# Tuning a minibinder against a prefoldin subunit

The target was a chaperone subunit of the prefolding complex from the yeast Kazachstania.

Target sequence: MSQPNLIHDLTNSLRSYKTQLDSANQQLAHLERQGKIAELTAKEISSYPTEQVWRSCGRTFILQDKSKYMTDLEHDENIIKDQKKNMTIKQKYLETSVEKVVDNLKQFIDKDSKQ

Starting design: EELVVVLRGVTLRSRISDEGGRLRFSMSIDLPDDEELPEELREAFRAANEIADKLVEEARSAPDDEEERERLISALRLFARLAIIQFRIRLEAQ

Modelled complex:
């Protein structure tokens, strides 16, 4: 039956879009935390007249040139900004896709109930 | 000098003092009863204390060069602040 197949396809698409949207939201939260770390770290390092700084690396710390660390932090902030921009575009696309599928499902349900 | 961050019953603390030429440092994480740190954070905290202990020993062993001693104390202060930032944000993410 073409109508049951269309409703099935729409329901599968909705589940897929919602899964992808949840993944995008989780990635955006991760990027926000990474950006906050980079920002706070750069502010603290700038406040001190040290030449070398211990940098967090996994489960330990490594000794790093202050100027190199500052350069890396600025680079990371720019990368995070670009990744957040791209992920926000993907989030908006997925939100719109979810809305369109929901609207299509509502229209089919409304037509059936008015028979 | 003391830094204290309290987050949902967890207390992150570092203390630095230099009185009478005696440099003292401590850093601690106090958890609510029945809670444990994730293994990754426990190991990072252990590593942080090892680094701080080495900086303290270097500052205590410094010659009569006051500039070098002050530089090491500044490095210790910065390190403690950066470690607290790392632990605070990682704890907030849980």

All structures and binding outcomes here came from computation, and none was measured.

The 94-residue minibinder presented two helices to the target. On helix 1, Ala48 and Ile51 lay against the target's strand residue Phe61, while Glu40 and Glu43 met its loop residue Arg59. Helix 2 ran along a target helix, with Leu78, Leu82, Ile85 and Ile89 covering the stretch from the target's Tyr48 back to Ile37.

Each design below was made from, and compared with, the best so far, called the template. Mutations always refer to the binder.

## Design 1: L78M/I85V/E92A

For the L78M/I85V/E92A variant, predicted binding strength shrank sharply. Leu78 had nestled among the target's Glu44, Ile45, Tyr48 and Val53, Ile85 had touched its Leu40, and Glu92 had no regular partner. A more flexible methionine and a shorter valine may have loosened the fit, but without a reliable pose the causes could not be separated.

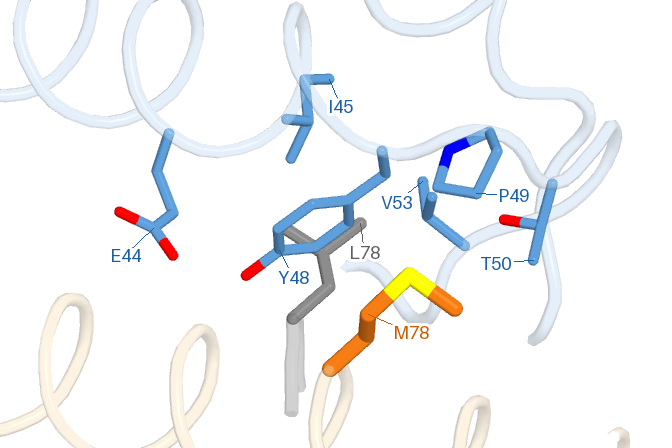
L78M (old side chain gray, new orange) is shown among target residues in blue, including Glu44, Ile45, Tyr48 and Val53. Dashes in these pictures mark polar contacts in a single prediction; the text follows the consensus of the predictions, so the two can differ.

## Design 2: I51L

The I51L variant was one to drop, predicted to bind far worse. Ile51 had rested on the target's Trp54 and Phe61, and with leucine the complex could not be placed convincingly. Leucine is the same size but branches farther from the backbone, so these rings probably select for shape as well as hydrophobicity.

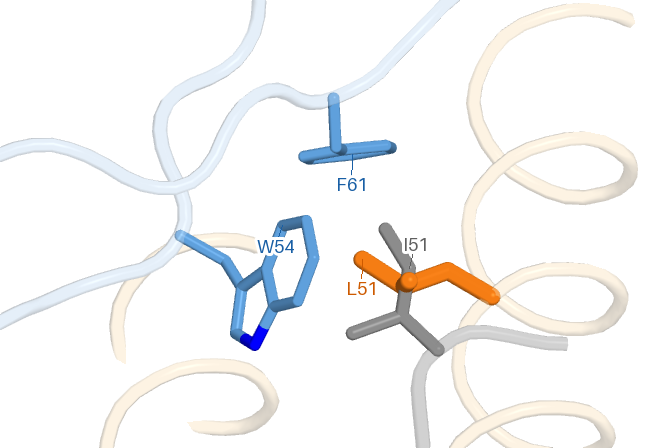
I51L is shown beside the target's Trp54 and Phe61.

## Design 3: A48K/E92Y

With A48K/E92Y, the computed change in binding was a large decrease. No dependable pose emerged. Ala48 had sat against the target's Phe61, where a long, charged lysine would plausibly be crowded, though the tyrosine at the previously unengaged position 92 may have contributed.

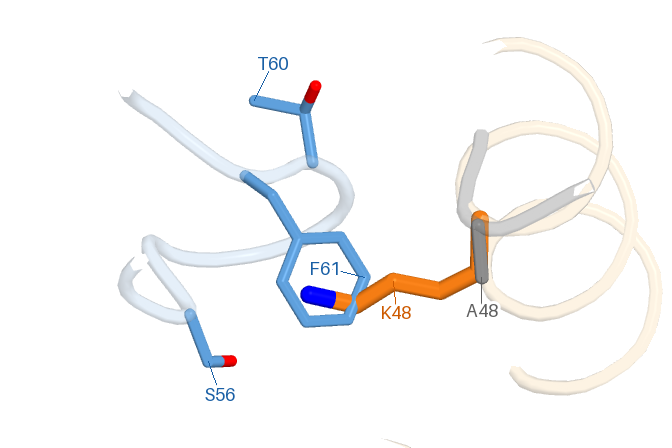
A48K, overlaid on the template's pose, is shown with the target's Ser56, Thr60 and Phe61.

## Design 4: E50R/I51V

What happened with E50R/I51V was that predicted binding went down. Position 50 stayed clear of the target, and Val51 still reached its Trp54 and Phe61. However, the binder's Ala44, Ala47 and Leu78 lost touch with the target's Arg59, Thr60 and Ile45, respectively. The smaller valine may have shifted the seating, although the charge reversal was not tested separately.

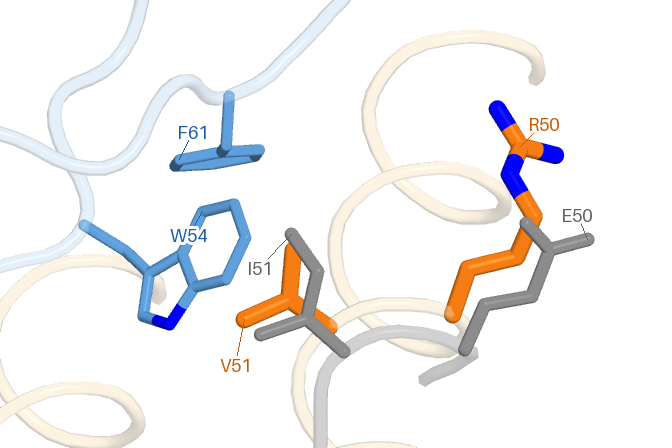
I51V and E50R are shown with the target's Trp54 and Phe61.

## Design 5: E40D/A75Q

Binding after E40D/A75Q was predicted to improve. Glu40 had merely leaned on the target's Arg59, whereas Asp40 formed a salt bridge with it, as did the binder's Glu39. Ala75 had grazed the target's Thr50, but the longer Gln75 hydrogen-bonded to the backbone of its Gln52, a useful partner because exposed strand backbone offers polar groups. Either mutation could explain the gain, and both entered the template.

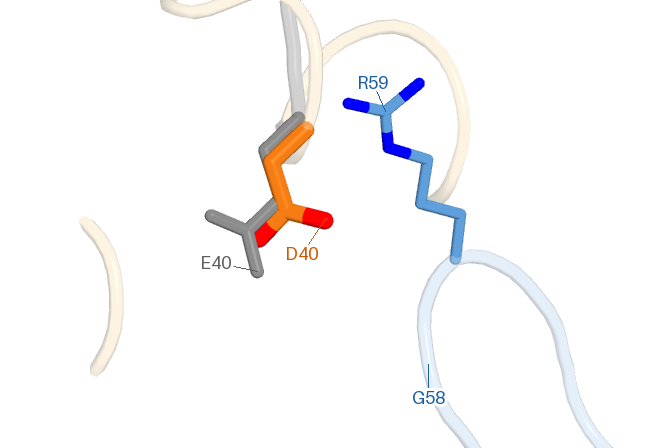
E40D is shown next to the target's Gly58 and Arg59.

## Design 6: A48D

For the A48D variant, modelled binding strength fell steeply. The complex had no trustworthy pose. Replacing alanine's methyl with a carboxylate against the target's Phe61 would probably both crowd the ring and bury a charge without a partner.

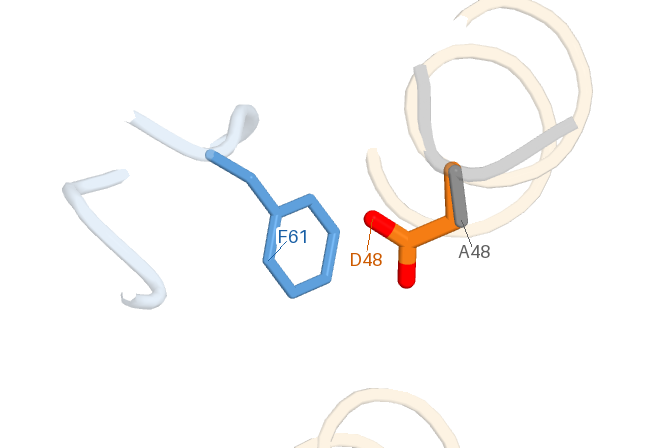
A48D, overlaid on the template's pose, is shown near the target's Phe61.

## Design 7: E43Y/A44L/L78G

The E43Y/A44L/L78G variant was a discard, expected to bind much worse. Tyr43 kept contact with the target's Arg59, and Leu44 reached its Phe61 more fully than alanine had. Gly78, however, gave up all of leucine's packing, and the binder's Arg77 left the target's Tyr48. That emptied patch was the likeliest culprit, especially as glycine also tends to destabilize helices.

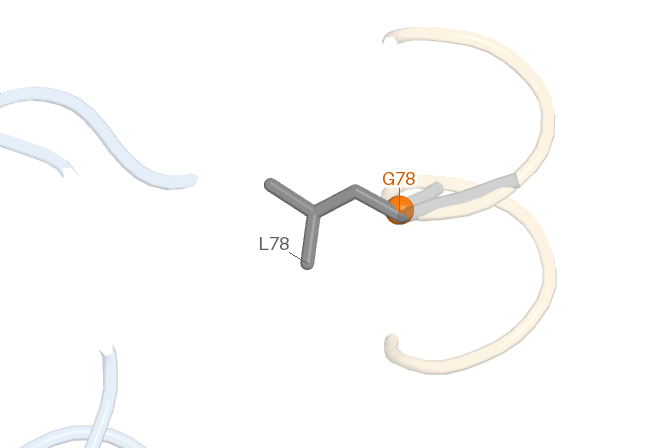
L78G is shown with the old binder overlaid on the new pose and no target residue near enough to draw.

## Design 8: E39D

With E39D, the computed change in binding was essentially none. The shorter Asp39 lost the salt bridge to the target's Arg59 and only brushed it. That bridge therefore seemed dispensable, perhaps because the binder's Asp40 was also available. The template kept Glu39.

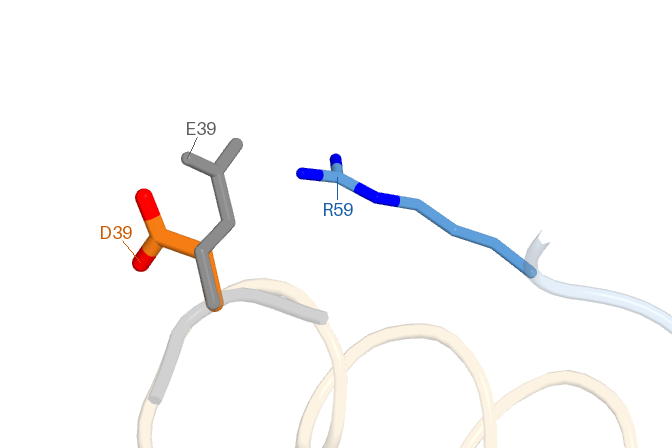
E39D is shown with the target's Arg59.

## Design 9: E43K/A48P/F79V

What E43K/A48P/F79V did to predicted binding was send it far down. With no credible pose, the explanation was only inference. Lys43 brought a positive charge toward the target's Arg59, Pro48 risked distorting helix 1, and Val79 removed a ring that had lain against the target's Trp54 and Phe61.

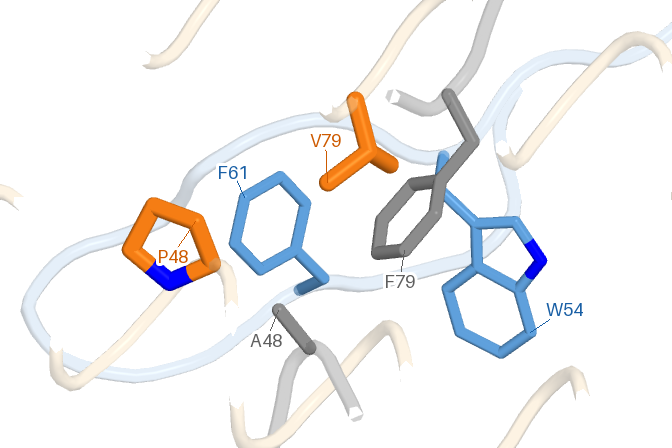
F79V and A48P are shown with the target's Trp54 and Phe61.

## Design 10: A47T/L78Y

Binding after A47T/L78Y was much reduced in the prediction. Thr47 stayed on the target's Thr60 and added a hydrogen bond to the backbone of its Arg59. Tyr78 lay against the target's Tyr48 and Pro49, abandoning Glu44, Ile45 and Val53, while the binder's Gln86 lost a hydrogen bond to the target's Ser56. The ring may have been too bulky for leucine's niche.

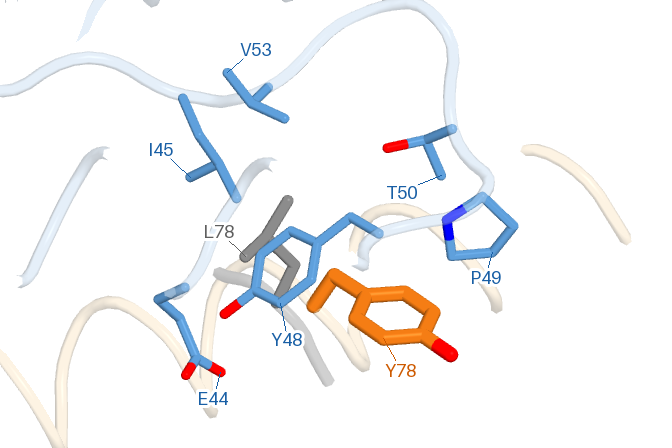
L78Y is shown with target residues including Glu44, Ile45, Tyr48, Pro49 and Val53.

## Design 11: A48P

For the A48P variant, expected binding strength dwindled greatly. Pro48 still touched the target's Phe61, but the binder's Glu39, Asp40 and Glu43 lost interactions with the target's Arg59, despite new packing elsewhere. Proline cannot donate a backbone hydrogen bond, so it probably bent or displaced helix 1.

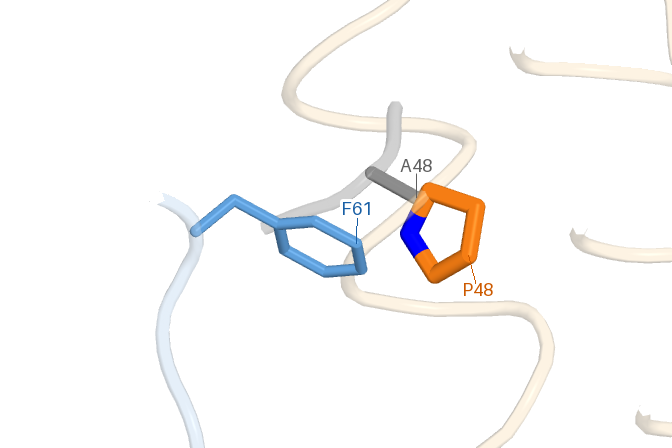
A48P is shown against the target's Phe61.

## Design 12: A47Y/R88E

The A47Y/R88E variant was set aside, with far weaker predicted binding. Tyr47 spread from the target's Thr60 onto Arg59, and Glu88 lost arginine's faint touch on the target's Leu40. The binder's Glu39 lost its salt bridge, and its Arg90 no longer hydrogen-bonded to the target's Ser56 or Gly58 backbone. The large ring may have pushed that loop away, though neither mutation was isolated.

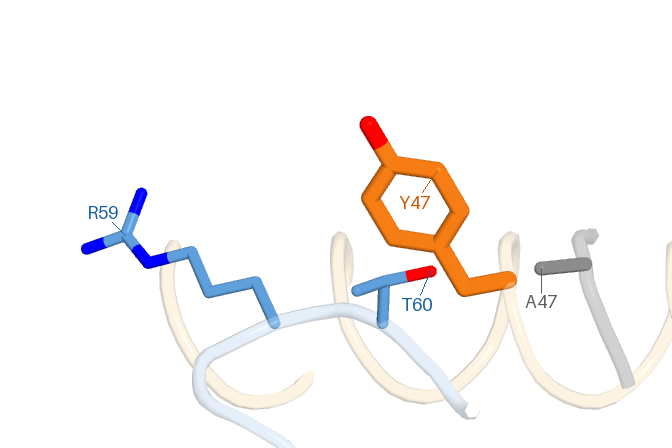
A47Y is shown with the target's Arg59 and Thr60.

## Design 13: A44W

With A44W, the computed change in binding was an increase. Ala44 had scarcely reached the target's Arg59 and Phe61. Trp44 packed against Phe61 and hydrogen-bonded to the target's Ser56, suggesting a vacant space suited to an indole, which combines a broad nonpolar face with a hydrogen-bond donor. Although Glu39 lost its salt bridge, Trp44 joined the template.

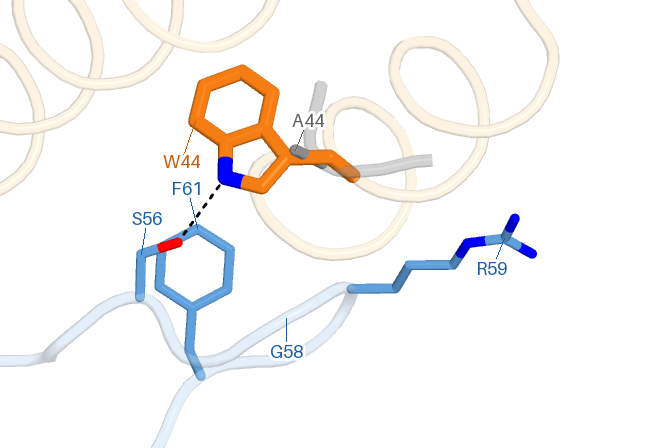
A44W is shown among the target's Ser56, Gly58, Arg59 and Phe61.

## Design 14: G20D

What happened to modelled binding with G20D was that it stayed about level. This binder loop position made no consistent target contact as either residue, so the new charge had no evident partner. The template was unchanged.

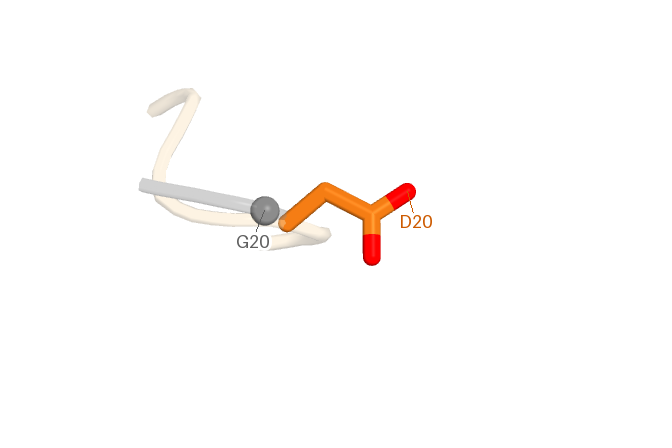
G20D is shown with no target residue close enough to draw.

## Design 15: D34G/E43D/S74D

Binding after D34G/E43D/S74D was predicted to be about the same. Loop position 34 remained away from the target, and Asp43 preserved the salt bridge to the target's Arg59, although Asp40 lost its own. Asp74 settled against the target's Pro49, where serine had only skimmed Tyr48 and Thr50. Small gains and losses may have cancelled, and none of these mutations was carried forward here.

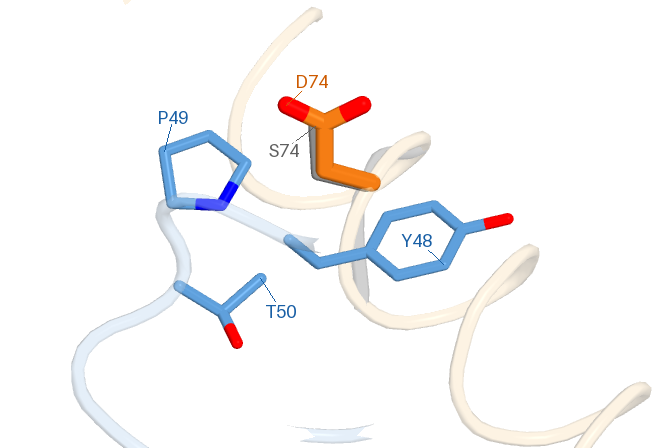
S74D is shown beside the target's Tyr48, Pro49 and Thr50.

## Design 16: K54Y/F79Y

For the K54Y/F79Y variant, predicted binding strength declined. The binder's Tyr54 leaned on the target's Trp54, which lysine had hardly reached, and Tyr79 retained phenylalanine's contacts with Trp54 and Phe61. Yet the binder's Gln75 lost its hold on the target's Thr50 and Gln52 backbone, and its Arg81 left Tyr48. The extra ring or hydroxyl may have nudged helix 2 aside.

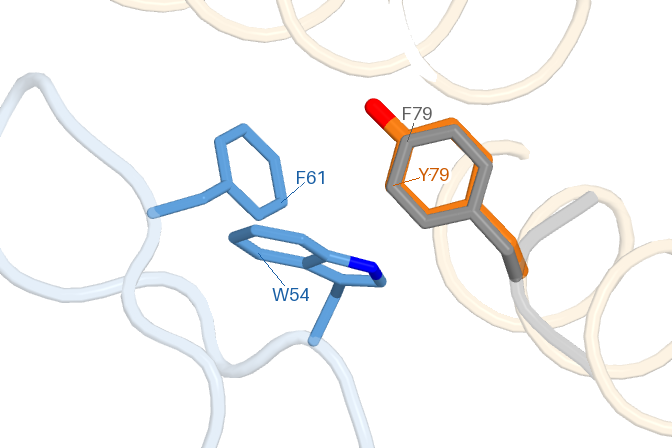
F79Y is shown with the target's Trp54 and Phe61.

## Design 17: A48G/S74D/I89D

The A48G/S74D/I89D variant was a keeper, predicted to bind better. Asp89 retained isoleucine's contact with the target's Ile37 while adding a salt bridge to Arg33 and a hydrogen bond to Gln34. Asp74 rested on the target's Tyr48 and Pro49, and Gly48 drew back from its Phe61. An acid suited the polar surroundings of position 89, making it a plausible but unisolated source of the gain. All three mutations entered the template.

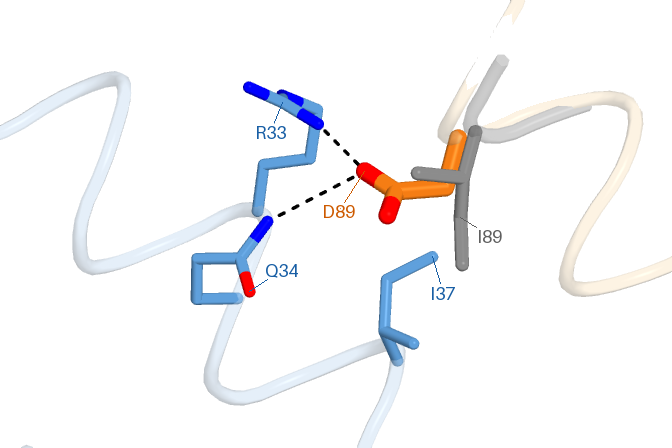
I89D is shown with the target's Arg33, Gln34 and Ile37.

## Design 18: K54M/A83V

With K54M/A83V, the computed change in binding was a steep decrease. No reliable pose was found. Lys54 had only grazed the target's Trp54 and Ala83 had no lasting target contact, so the interface did not explain the result. Disturbed packing within the binder was one possibility.

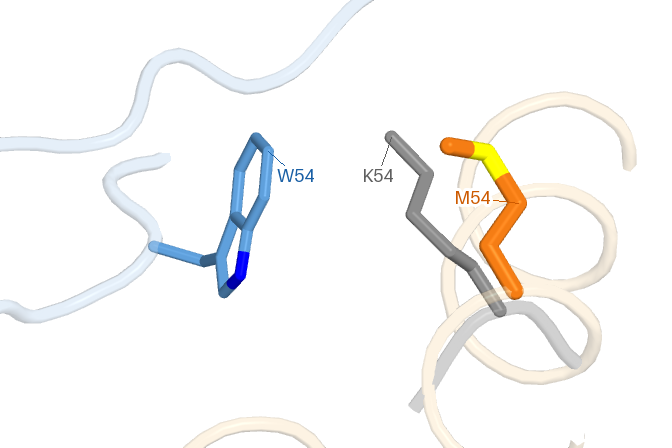
K54M, overlaid on the template's pose, is shown near the target's Trp54.

## What this target wants from a binder

Design 17 was the best overall, carrying E40D/A44W/A48G/S74D/A75Q/I89D. It had a confidently modelled interface and was predicted to bind far better than the start.

Final design: EELVVVLRGVTLRSRISDEGGRLRFSMSIDLPDDEELPEDLREWFRAGNEIADKLVEEARSAPDDEEERERLIDQLRLFARLAIIQFRDRLEAQ

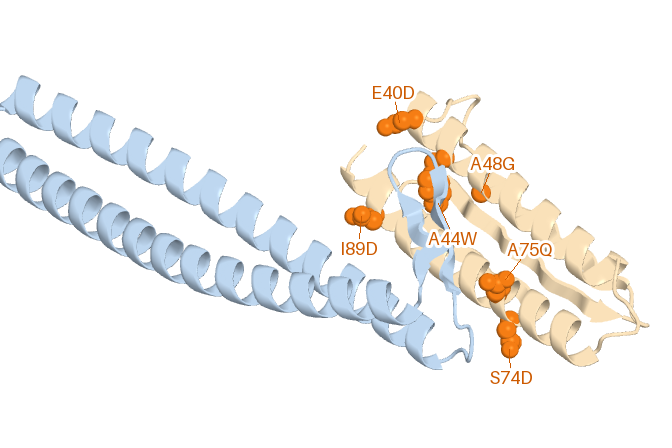
The final complex is shown with the target pale blue, the binder pale orange and side chains changed from the start as orange spheres.

The predictions favored a closely fitted hydrophobic center. On the binder, that meant Ile51 and Phe79 against the target's Trp54 and Phe61, Trp44 bridging its Phe61 and Ser56, and Leu78 and Leu82 against its helix around Ile45. Binder position 48 did best as alanine or glycine, and position 47 as alanine.

Around that center, they favored matched polar groups: acids at binder positions 40 and 43 near the target's Arg59, Asp89 and Glu92 facing its Arg33, Gln75 reaching its Gln52 backbone, and Arg81 pairing with its Glu44. The binder's Arg90 held the target's Ser56 and Gly58. Several of these residues arrived in combination or were never varied, so their individual worth remained uncertain.

The predictions argued against charge or proline at binder position 48 and against even a conservative swap at 51. Replacements at 54, 78 and 79 also warranted caution, though they were only tried alongside other mutations. New contacts were no guarantee of better predicted binding when established ones were lost.